# Designing a helical binder for an archaeal RNase III domain

How does a small protein grip a surface that is neither wholly greasy nor wholly polar? At this site on an archaeal RNase III domain-containing protein, leucines and tyrosines lie among lysine, glutamate and threonine side chains, on helices and an adjoining loop. A binder must cover the nonpolar parts while compensating any polar group it takes out of water.

The target sequence is: MVEIGGYPFNKPELLKQALTTRDYSKQAKDKGEDNVHHQLPMRTLGDKVLSTLLAEHFYRPDISQKELKDLMVPIERRSGLCILAKYLDFTERMFTSDDEKENDKHKGDRVQAETSEAIIAAVLLDSDYYTCSDVVLGWLRKTGQLPRKPILPQNQITPR

The starting binder, of 77 residues, is: VNLSEEDRKIARKMLRDRGALLKRLIKEAKTEEEREAVMNLAFIIFSAYFELLGDNEEDSKVLGEVMQEFFRFAKSQ

Predicted complex (target, then binder):
């Protein structure tokens, strides 16, 4: 069973695509392998899906834009995504070009963060938004990146 | 950006579902603070989808329709 972070894929090819760099795909095509899909389309989708699910997760009826962004940014920024990447532990599972592997380019913060985003997109495409949100939030709880209590008090019971 | 047509269909469905969520939240908002919080959420979500879908004519039309529907609905509340 193909899994990552405890999520078992229904369509293992989606995880393979998320783990495949563009340079790997280009190298494979030069060797006569057609249709090797890579992570680039998935990175943007994953980035924006992550923003959406975080905003909805942290949303409270009277939360300010600044407060919401202050909760989201530490998770969405490169360093936050690298923490998630370390938890997911995918580096040795990636499909990277010979050049990338020889020069350790796939171990860099940028590639690690972008691959995490692609993996988020892969979970979405393998399931649905609500499942993807539950899975990703679960990963973020395990890495300690979700506050156990709101940074600001919840205002759900304060009558005026 | 570089999304397949299948991926774009999924993103459009998500966007429509988010539009429905936002309409429900704005309808339930009872104070100006609550209303402002929904507007802030809407701007974050719509900005994300503008970056994701705004480079394609069909997708831009869906985004515009969802945004306009939400803002017209919000104004009527």
């Amino acid at each position: 069973m193909v899994e990552i972070g405890g999520y078992p894929f229904n369509k293992p090819e989606l995880l393979k695509q998320a783990l495949t760099t563009r340079d790997y795909s280009k190298q494979a095509k030069d060797k006569g392998e057609d249709n090797v899909h890579h992570q680039l389309p998935m990175r943007t989708l994953g980035d924006k899906v992550l923003s959406t699910l975080l905003a909805e997760h942290f949303y409270r009826p009277d939360i300010s834009q600044k407060e919401l962004k202050d909760l989201m940014v530490p998770i969405e920024r490169r360093s936050g995504l690298c923490i998630l990447a370390k938890y997911l532990d995918f580096t040795e599972r990636m499909f990277t070009s010979d050049d990338e592997k020889e020069n350790d380019k796939h171990k860099g913060d940028r590639v690690q963060a972008e691959t995490s985003e692609a993996i988020i997109a892969a979970v979405l495409l393998d399931s649905d938004y609500y499942t993807c949100s539950d899975v990703v939030l679960g990963w973020l709880r395990k890495t300690g990146q979700l506050p156990r209590k709101p940074i600001l008090p919840q205002n759900q019971i304060t009558p005026r | 950006v570089n999304l397949s047509e299948e991926d774009r269909k999924i993103a459009r469905k998500m966007l429509r579902d988010r539009g429905a969520l936002l309409k429900r939240l704005i309808k339930e908002a009872k104070t100006e603070e609550e209303r402002e919080a929904v507007m802030n959420l809407a701007f974050i979500i719509f900005s994300a989808y503008f970056e994701l879908l705004g480079d394609n004519e069909e997708d831009s039309k869906v985004l515009g329709e969802v945004m306009q529907e939400f803002f017209r609905f919000a104004k009527s509340q």

Every structure and outcome here reflects a computer model's view of the interface, and none is a laboratory measurement. The binder meets the target mainly through its first two helices. Swaps are always in the binder, and each mutant is compared with the parent, meaning the best design so far.

## Aspartate 7 to glutamine, methionine 14 to glutamate, isoleucine 45 to threonine

Relative to the parent, predicted binding deteriorates sharply with these three swaps. In the parent's first helix, Asp7 lies against target Leu125, and Met14 against target Leu124 and Tyr129. Ile45, in the second helix, only grazes target Thr52 and Glu56. The mutant has no reliable placement, so its contacts cannot be read. A charge on a nonpolar patch, as at position 14, is plausibly costly, but the three effects cannot be separated.

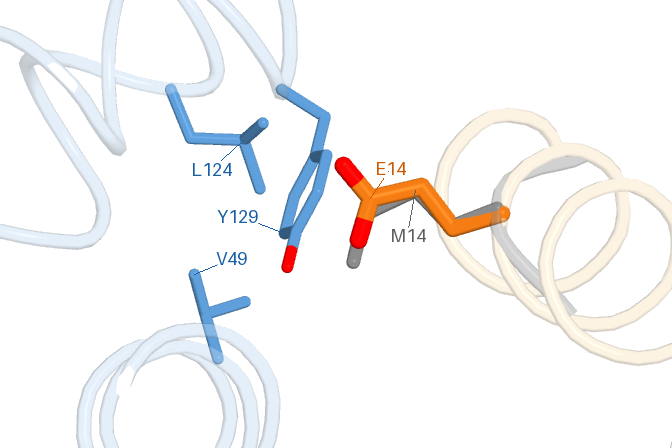
Methionine 14 to glutamate, laid onto the parent's pose near target Val49, Leu124 and Tyr129, with the old side chain gray, the new one orange and target residues blue. The close-ups each come from a single predicted structure, whose polar contacts are dashed; the text goes by what most predictions agree on, which may be fewer bonds.

## Asparagine 40 to leucine

This swap produces much weaker predicted binding. Asn40, in the second helix, rests against target Gln65, whereas with leucine the model cannot settle on a bound arrangement. A bulkier, branched hydrocarbon may fit poorly beside that polar amide.

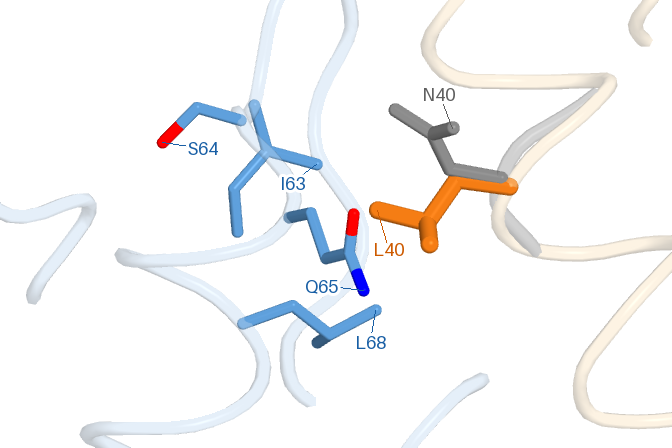
Asparagine 40 to leucine, with target Ile63, Ser64, Gln65 and Leu68.

## Glutamate 51 to leucine

The Leu51 mutant is expected to lose a great deal of affinity. Glu51, farther along the second helix, lies against target Lys48 and forms a salt bridge with it. Leucine cannot answer that positive charge, which may be why no trustworthy complex emerges.

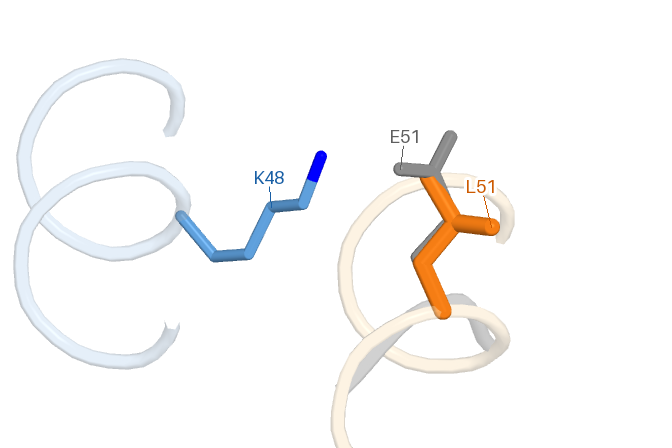
Glutamate 51 to leucine, laid onto the parent's pose beside target Lys48.

## Leucine 25 to phenylalanine

With phenylalanine at 25, the design falls far below the parent in predicted binding. Leu25, in the first helix, sits against target Tyr59. Pairing two aromatic rings can be favorable, yet this mutant's position on the target is uncertain. Perhaps the larger, rigid ring does not fit where leucine does.

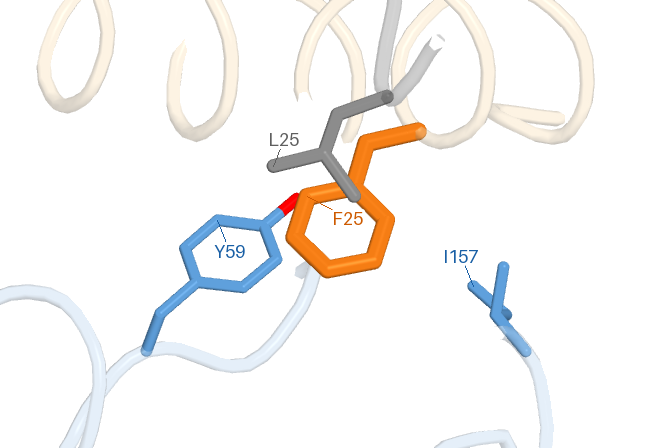
Leucine 25 to phenylalanine, with target Tyr59 and Ile157.

## Asparagine 40 to arginine

With arginine at 40, modelled binding worsens greatly. Asparagine's contact with target Gln65 again gives way to an unresolved complex. Leucine and arginine differ in polarity but both add bulk, so limited room is a reasonable inference.

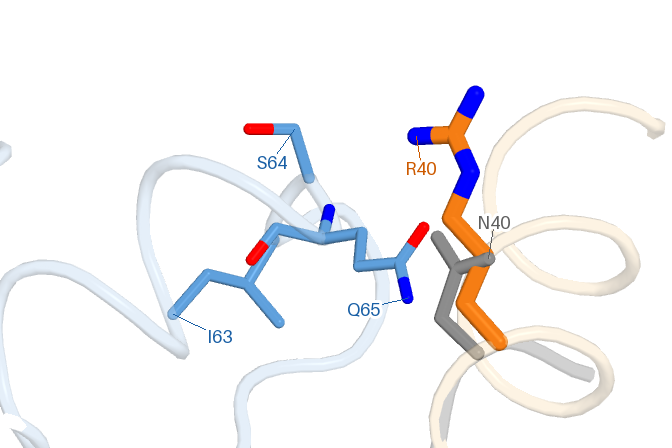
Asparagine 40 to arginine, overlaid on the parent's pose near target Ile63, Ser64 and Gln65.

## Glutamate 34 to arginine

What this charge reversal yields is far weaker predicted binding. Glu34, early in the second helix, touches Pro61 in the target's loop, and the mutant finds no convincing placement. A long, positive side chain may be unwelcome near target Arg60, although the parent has no salt bridge there to lose.

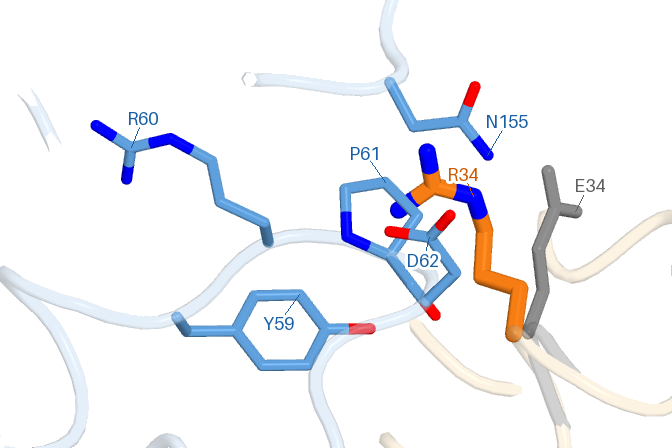
Glutamate 34 to arginine, laid onto the parent's pose by target Tyr59, Arg60, Pro61 and Asp62.

## Aspartate 7 to glutamine

The Gln7 mutant is predicted to gain substantial affinity, and it becomes the parent. Both side chains lie against target Leu125, so the partner alone does not explain the gain. Glutamine is neutral and one methylene longer, which probably suits a leucine neighbor better than a short carboxylate that is costly to dehydrate. The result also suggests that the first mutant's trouble came from position 14, position 45 or the combination.

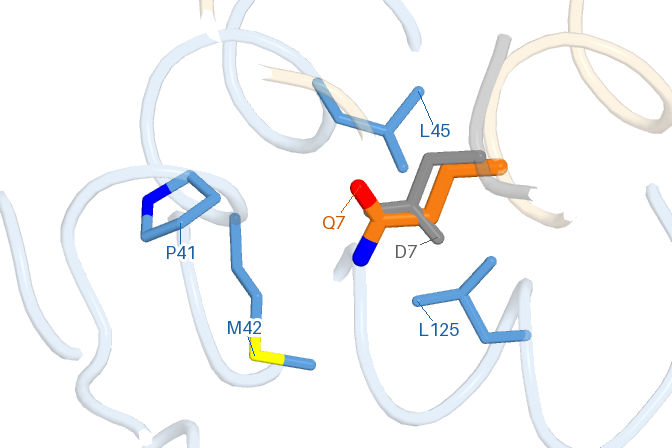
Aspartate 7 to glutamine, with target Pro41, Met42, Leu45 and Leu125.

## Methionine 14 to valine, alanine 48 to asparagine, glutamine 68 to arginine

This set roughly matches the parent in predicted binding and is not carried forward. In the current parent, Met14 reaches target Val49, Leu124 and Tyr129, while the shorter valine keeps only Tyr129. Asn48, in the second helix, retains alanine's contact with target Lys48 and adds hydrogen bonds to target Ser51 and Thr52. Position 68, in the third helix, has no lasting target contact either way. Gains and losses may cancel, or each may be small.

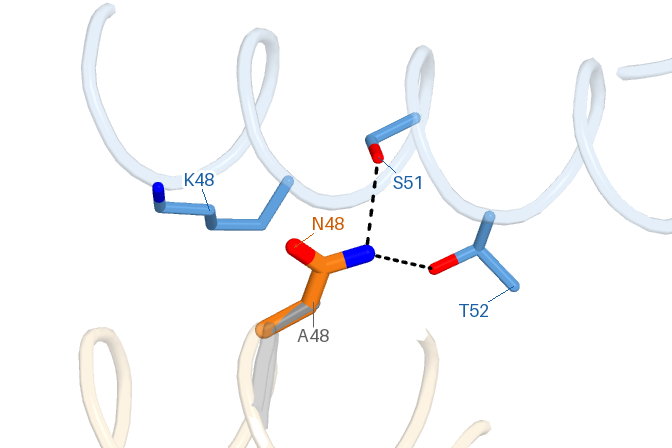
Alanine 48 to asparagine, with target Lys48, Ser51 and Thr52.

## Alanine 37 to valine, leucine 41 to tryptophan, alanine 48 to isoleucine

After these swaps, computed binding declines steeply. In the parent, Ala37 nestles against target Tyr59, Asp62 and Ile63, Leu41 against target Ala55 and Tyr59, and Ala48 against target Lys48. The mutant cannot be placed with confidence. Every swap enlarges the contact face of the second helix, so crowding is a likely cause, though no single residue can be blamed.

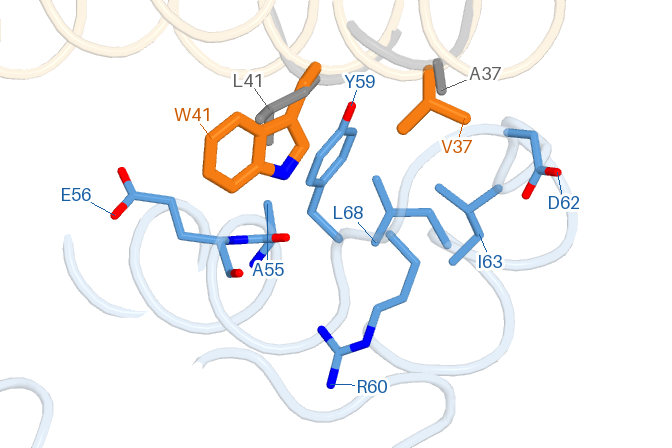
Alanine 37 to valine and leucine 41 to tryptophan, overlaid on the parent's pose near target Ala55, Tyr59, Asp62 and Ile63.

## Methionine 14 to valine, glutamate 34 to glutamine, asparagine 40 to alanine

Together these swaps produce tighter predicted binding, and all three pass into the new parent. Val14 again keeps target Tyr129 while giving up Val49 and Leu124. Gln34 still touches target Pro61, and Ala40 still touches target Gln65. Elsewhere, binder Ile45 now settles against target Thr52.

Smaller side chains may let the helices seat more closely, in keeping with the poor predictions for larger residues at 40. The credit, however, belongs to the group.

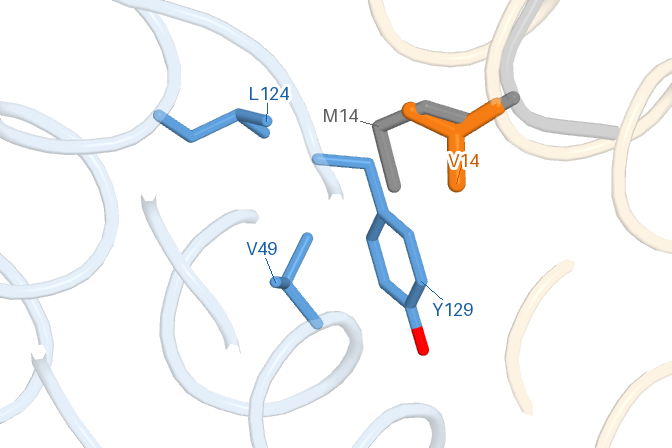
Methionine 14 to valine, with target Val49, Leu124 and Tyr129.

## Glutamate 6 to glutamine

The Gln6 mutant is expected to keep about the parent's affinity, and the swap is not retained. Glu6, in the first helix, merely brushes target Lys11, and glutamine makes no persistent contact. Removing an acid seems to matter little here, unlike next door at position 7, presumably because this side chain stays mostly in water.

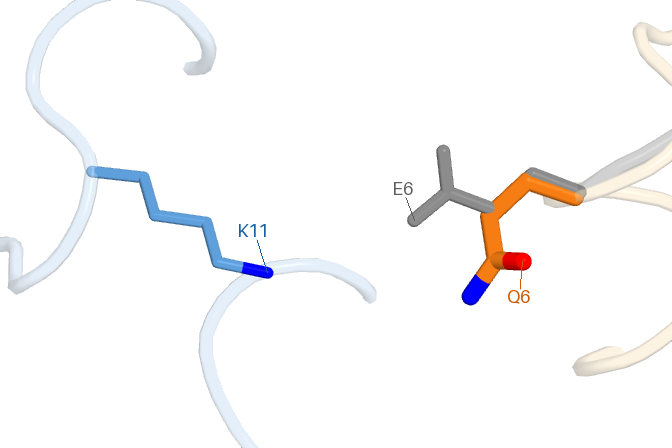
Glutamate 6 to glutamine, with target Lys11.

## Isoleucine 10 to alanine, leucine 41 to methionine, alanine 48 to valine

This combination is predicted to underperform the parent by a wide margin. Ile10, in the first helix, covers target Leu124 and Leu125, which alanine scarcely reaches. Met41 keeps target Glu56 and Tyr59 but loses leucine's contact with Ala55. Val48 adds target Ser51 to its contact with Lys48.

The effects spread. Binder Val14 gains target Leu124, but binder Arg18 no longer packs against target Glu56, and binder Ile45 leaves target Thr52. Poorer nonpolar packing probably outweighs the additions, though each swap's share is unknown.

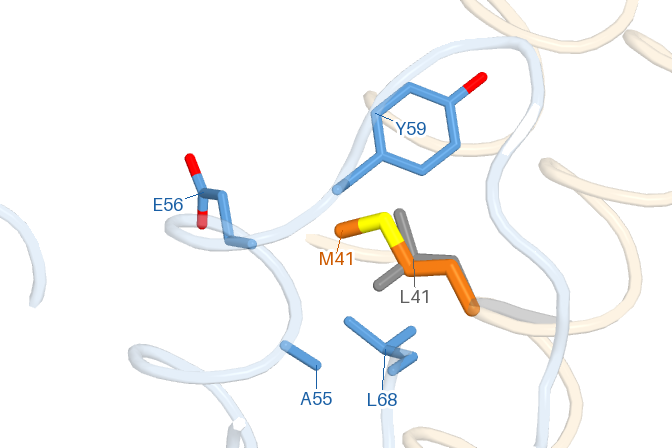
Leucine 41 to methionine, with target Ala55, Glu56, Tyr59 and Leu68.

## Glutamine 7 to asparagine, arginine 18 to lysine, glutamate 51 to histidine

Under these three swaps, predicted binding drops far below the parent's. In the parent, Gln7 touches target Leu45 and Leu125, and Glu51 pairs with target Lys48. Arg18, in the first helix, lies against target Thr52, Glu56 and Tyr129, with a salt bridge to Glu56 and a hydrogen bond to Tyr130.

The mutant adopts a different pose, in which none of the new residues holds a steady contact. Asparagine is shorter than glutamine, lysine lacks arginine's broad hydrogen-bonding group, and histidine has no negative charge. Any of these differences could contribute.

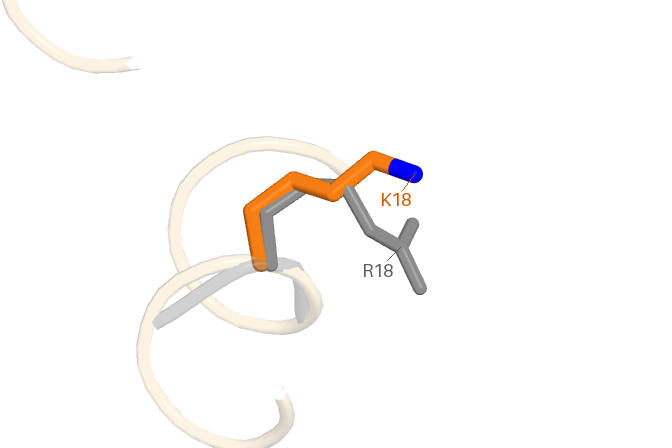
Arginine 18 to lysine, with the parent laid onto the mutant's pose and no target residue near enough to draw.

## Leucine 41 to asparagine

This swap results in much weaker modelled binding. Leu41 spans target Ala55, Glu56 and Tyr59, whereas asparagine touches only Tyr59 and the binder sits differently. A short amide probably cannot replace leucine's nonpolar surface. The tryptophan and methionine mutants hint that shape matters too, but both carry other swaps.

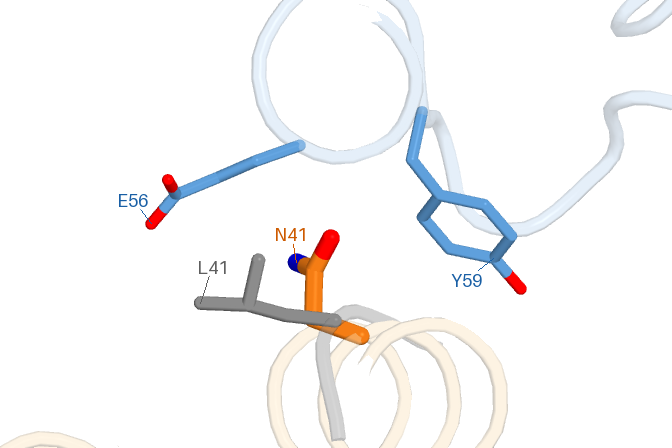
Leucine 41 to asparagine, with the parent laid onto the mutant's pose near target Glu56 and Tyr59.

## Valine 14 to tyrosine

The Tyr14 mutant is predicted to lose much of the parent's affinity. Locally it looks attractive: valine touches only target Tyr129, while tyrosine also reaches Leu124 and Asp128 and hydrogen-bonds to the Tyr129 backbone. Along the same helix, however, Gln7 loses target Leu45, Ile10 loses target Leu124, and Arg18 loses target Thr52. The ring may act as a wedge, making its own contacts at its neighbors' expense.

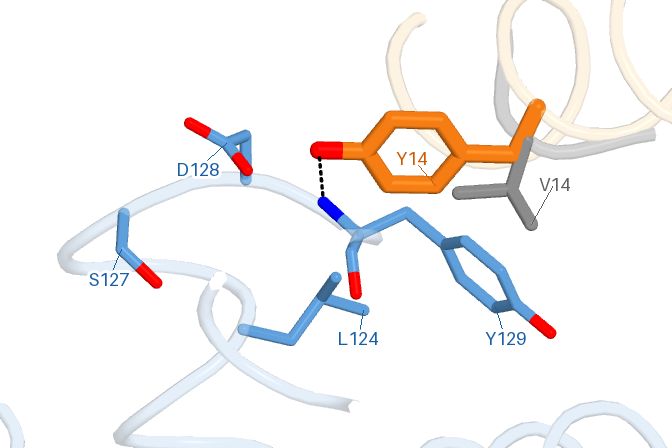
Valine 14 to tyrosine, with target Leu124, Ser127, Asp128 and Tyr129.

## Tyrosine 49 to phenylalanine

With phenylalanine at 49, the design outperforms the parent in predicted binding, and the swap is kept. Either ring, projecting from the second helix, lies against target Thr52, and elsewhere binder Gln7 loses its contact with target Leu45. These contacts do not explain the gain. One possibility is that tyrosine's hydroxyl is partly buried without a good partner, a cost phenylalanine avoids.

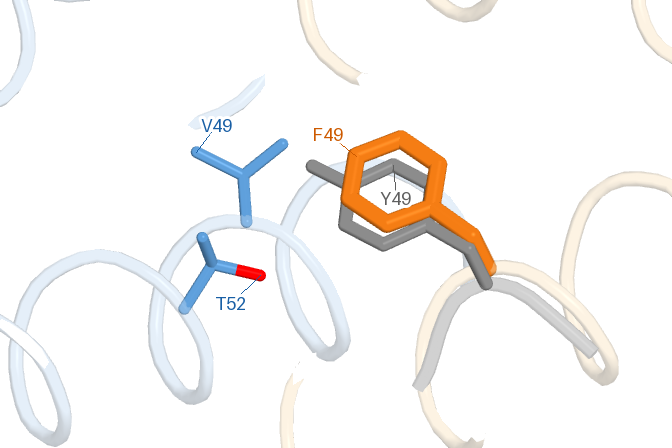
Tyrosine 49 to phenylalanine, with target Val49 and Thr52.

## The resulting design

The best design overall carries aspartate 7 to glutamine, methionine 14 to valine, glutamate 34 to glutamine, asparagine 40 to alanine and tyrosine 49 to phenylalanine. Its interface is modelled with confidence, and its predicted binding is far better than the starting design's.

Its sequence is: VNLSEEQRKIARKVLRDRGALLKRLIKEAKTEEQREAVMALAFIIFSAFFELLGDNEEDSKVLGEVMQEFFRFAKSQ

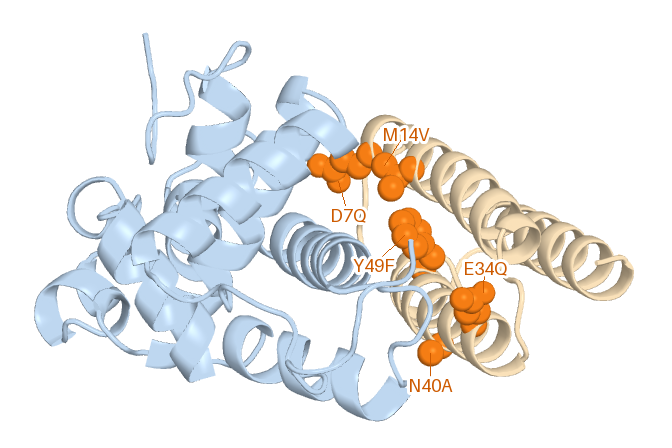
The whole final complex, with the target pale blue, the binder pale orange and the side chains that differ from the start as orange spheres.

## What this target wants from a binder

Along the binder's first helix, the predictions favor neutral Gln7 and nonpolar Ile10 over the target's Leu124 and Leu125 patch, a modest nonpolar residue at 14 against target Tyr129, and leucine at 25 against target Tyr59. Arg18 ties target Glu56 and Tyr130 together, although it is never swapped alone.

Along the second helix, they favor Leu41 over target Ala55 and Tyr59, Phe49 against target Thr52, and Glu51 beside target Lys48, even though the final model shows that last pair touching without a salt bridge. Small residues at 37, 40 and 48 and glutamine at 34 appear suitable, on evidence from combined swaps. Binder Ile44, against target Leu68 and Met72, and binder Leu52, against target Thr44 and Leu45, add nonpolar packing but remain untested.

The predictions disfavor aromatic bulk at 14 and 25, residues larger than asparagine at 40, arginine at 34, a short polar side chain at 41 and leucine in place of the acid at 51. Overall they reward side chains that let both helices sit closely on the target, more than side chains that simply reach additional residues.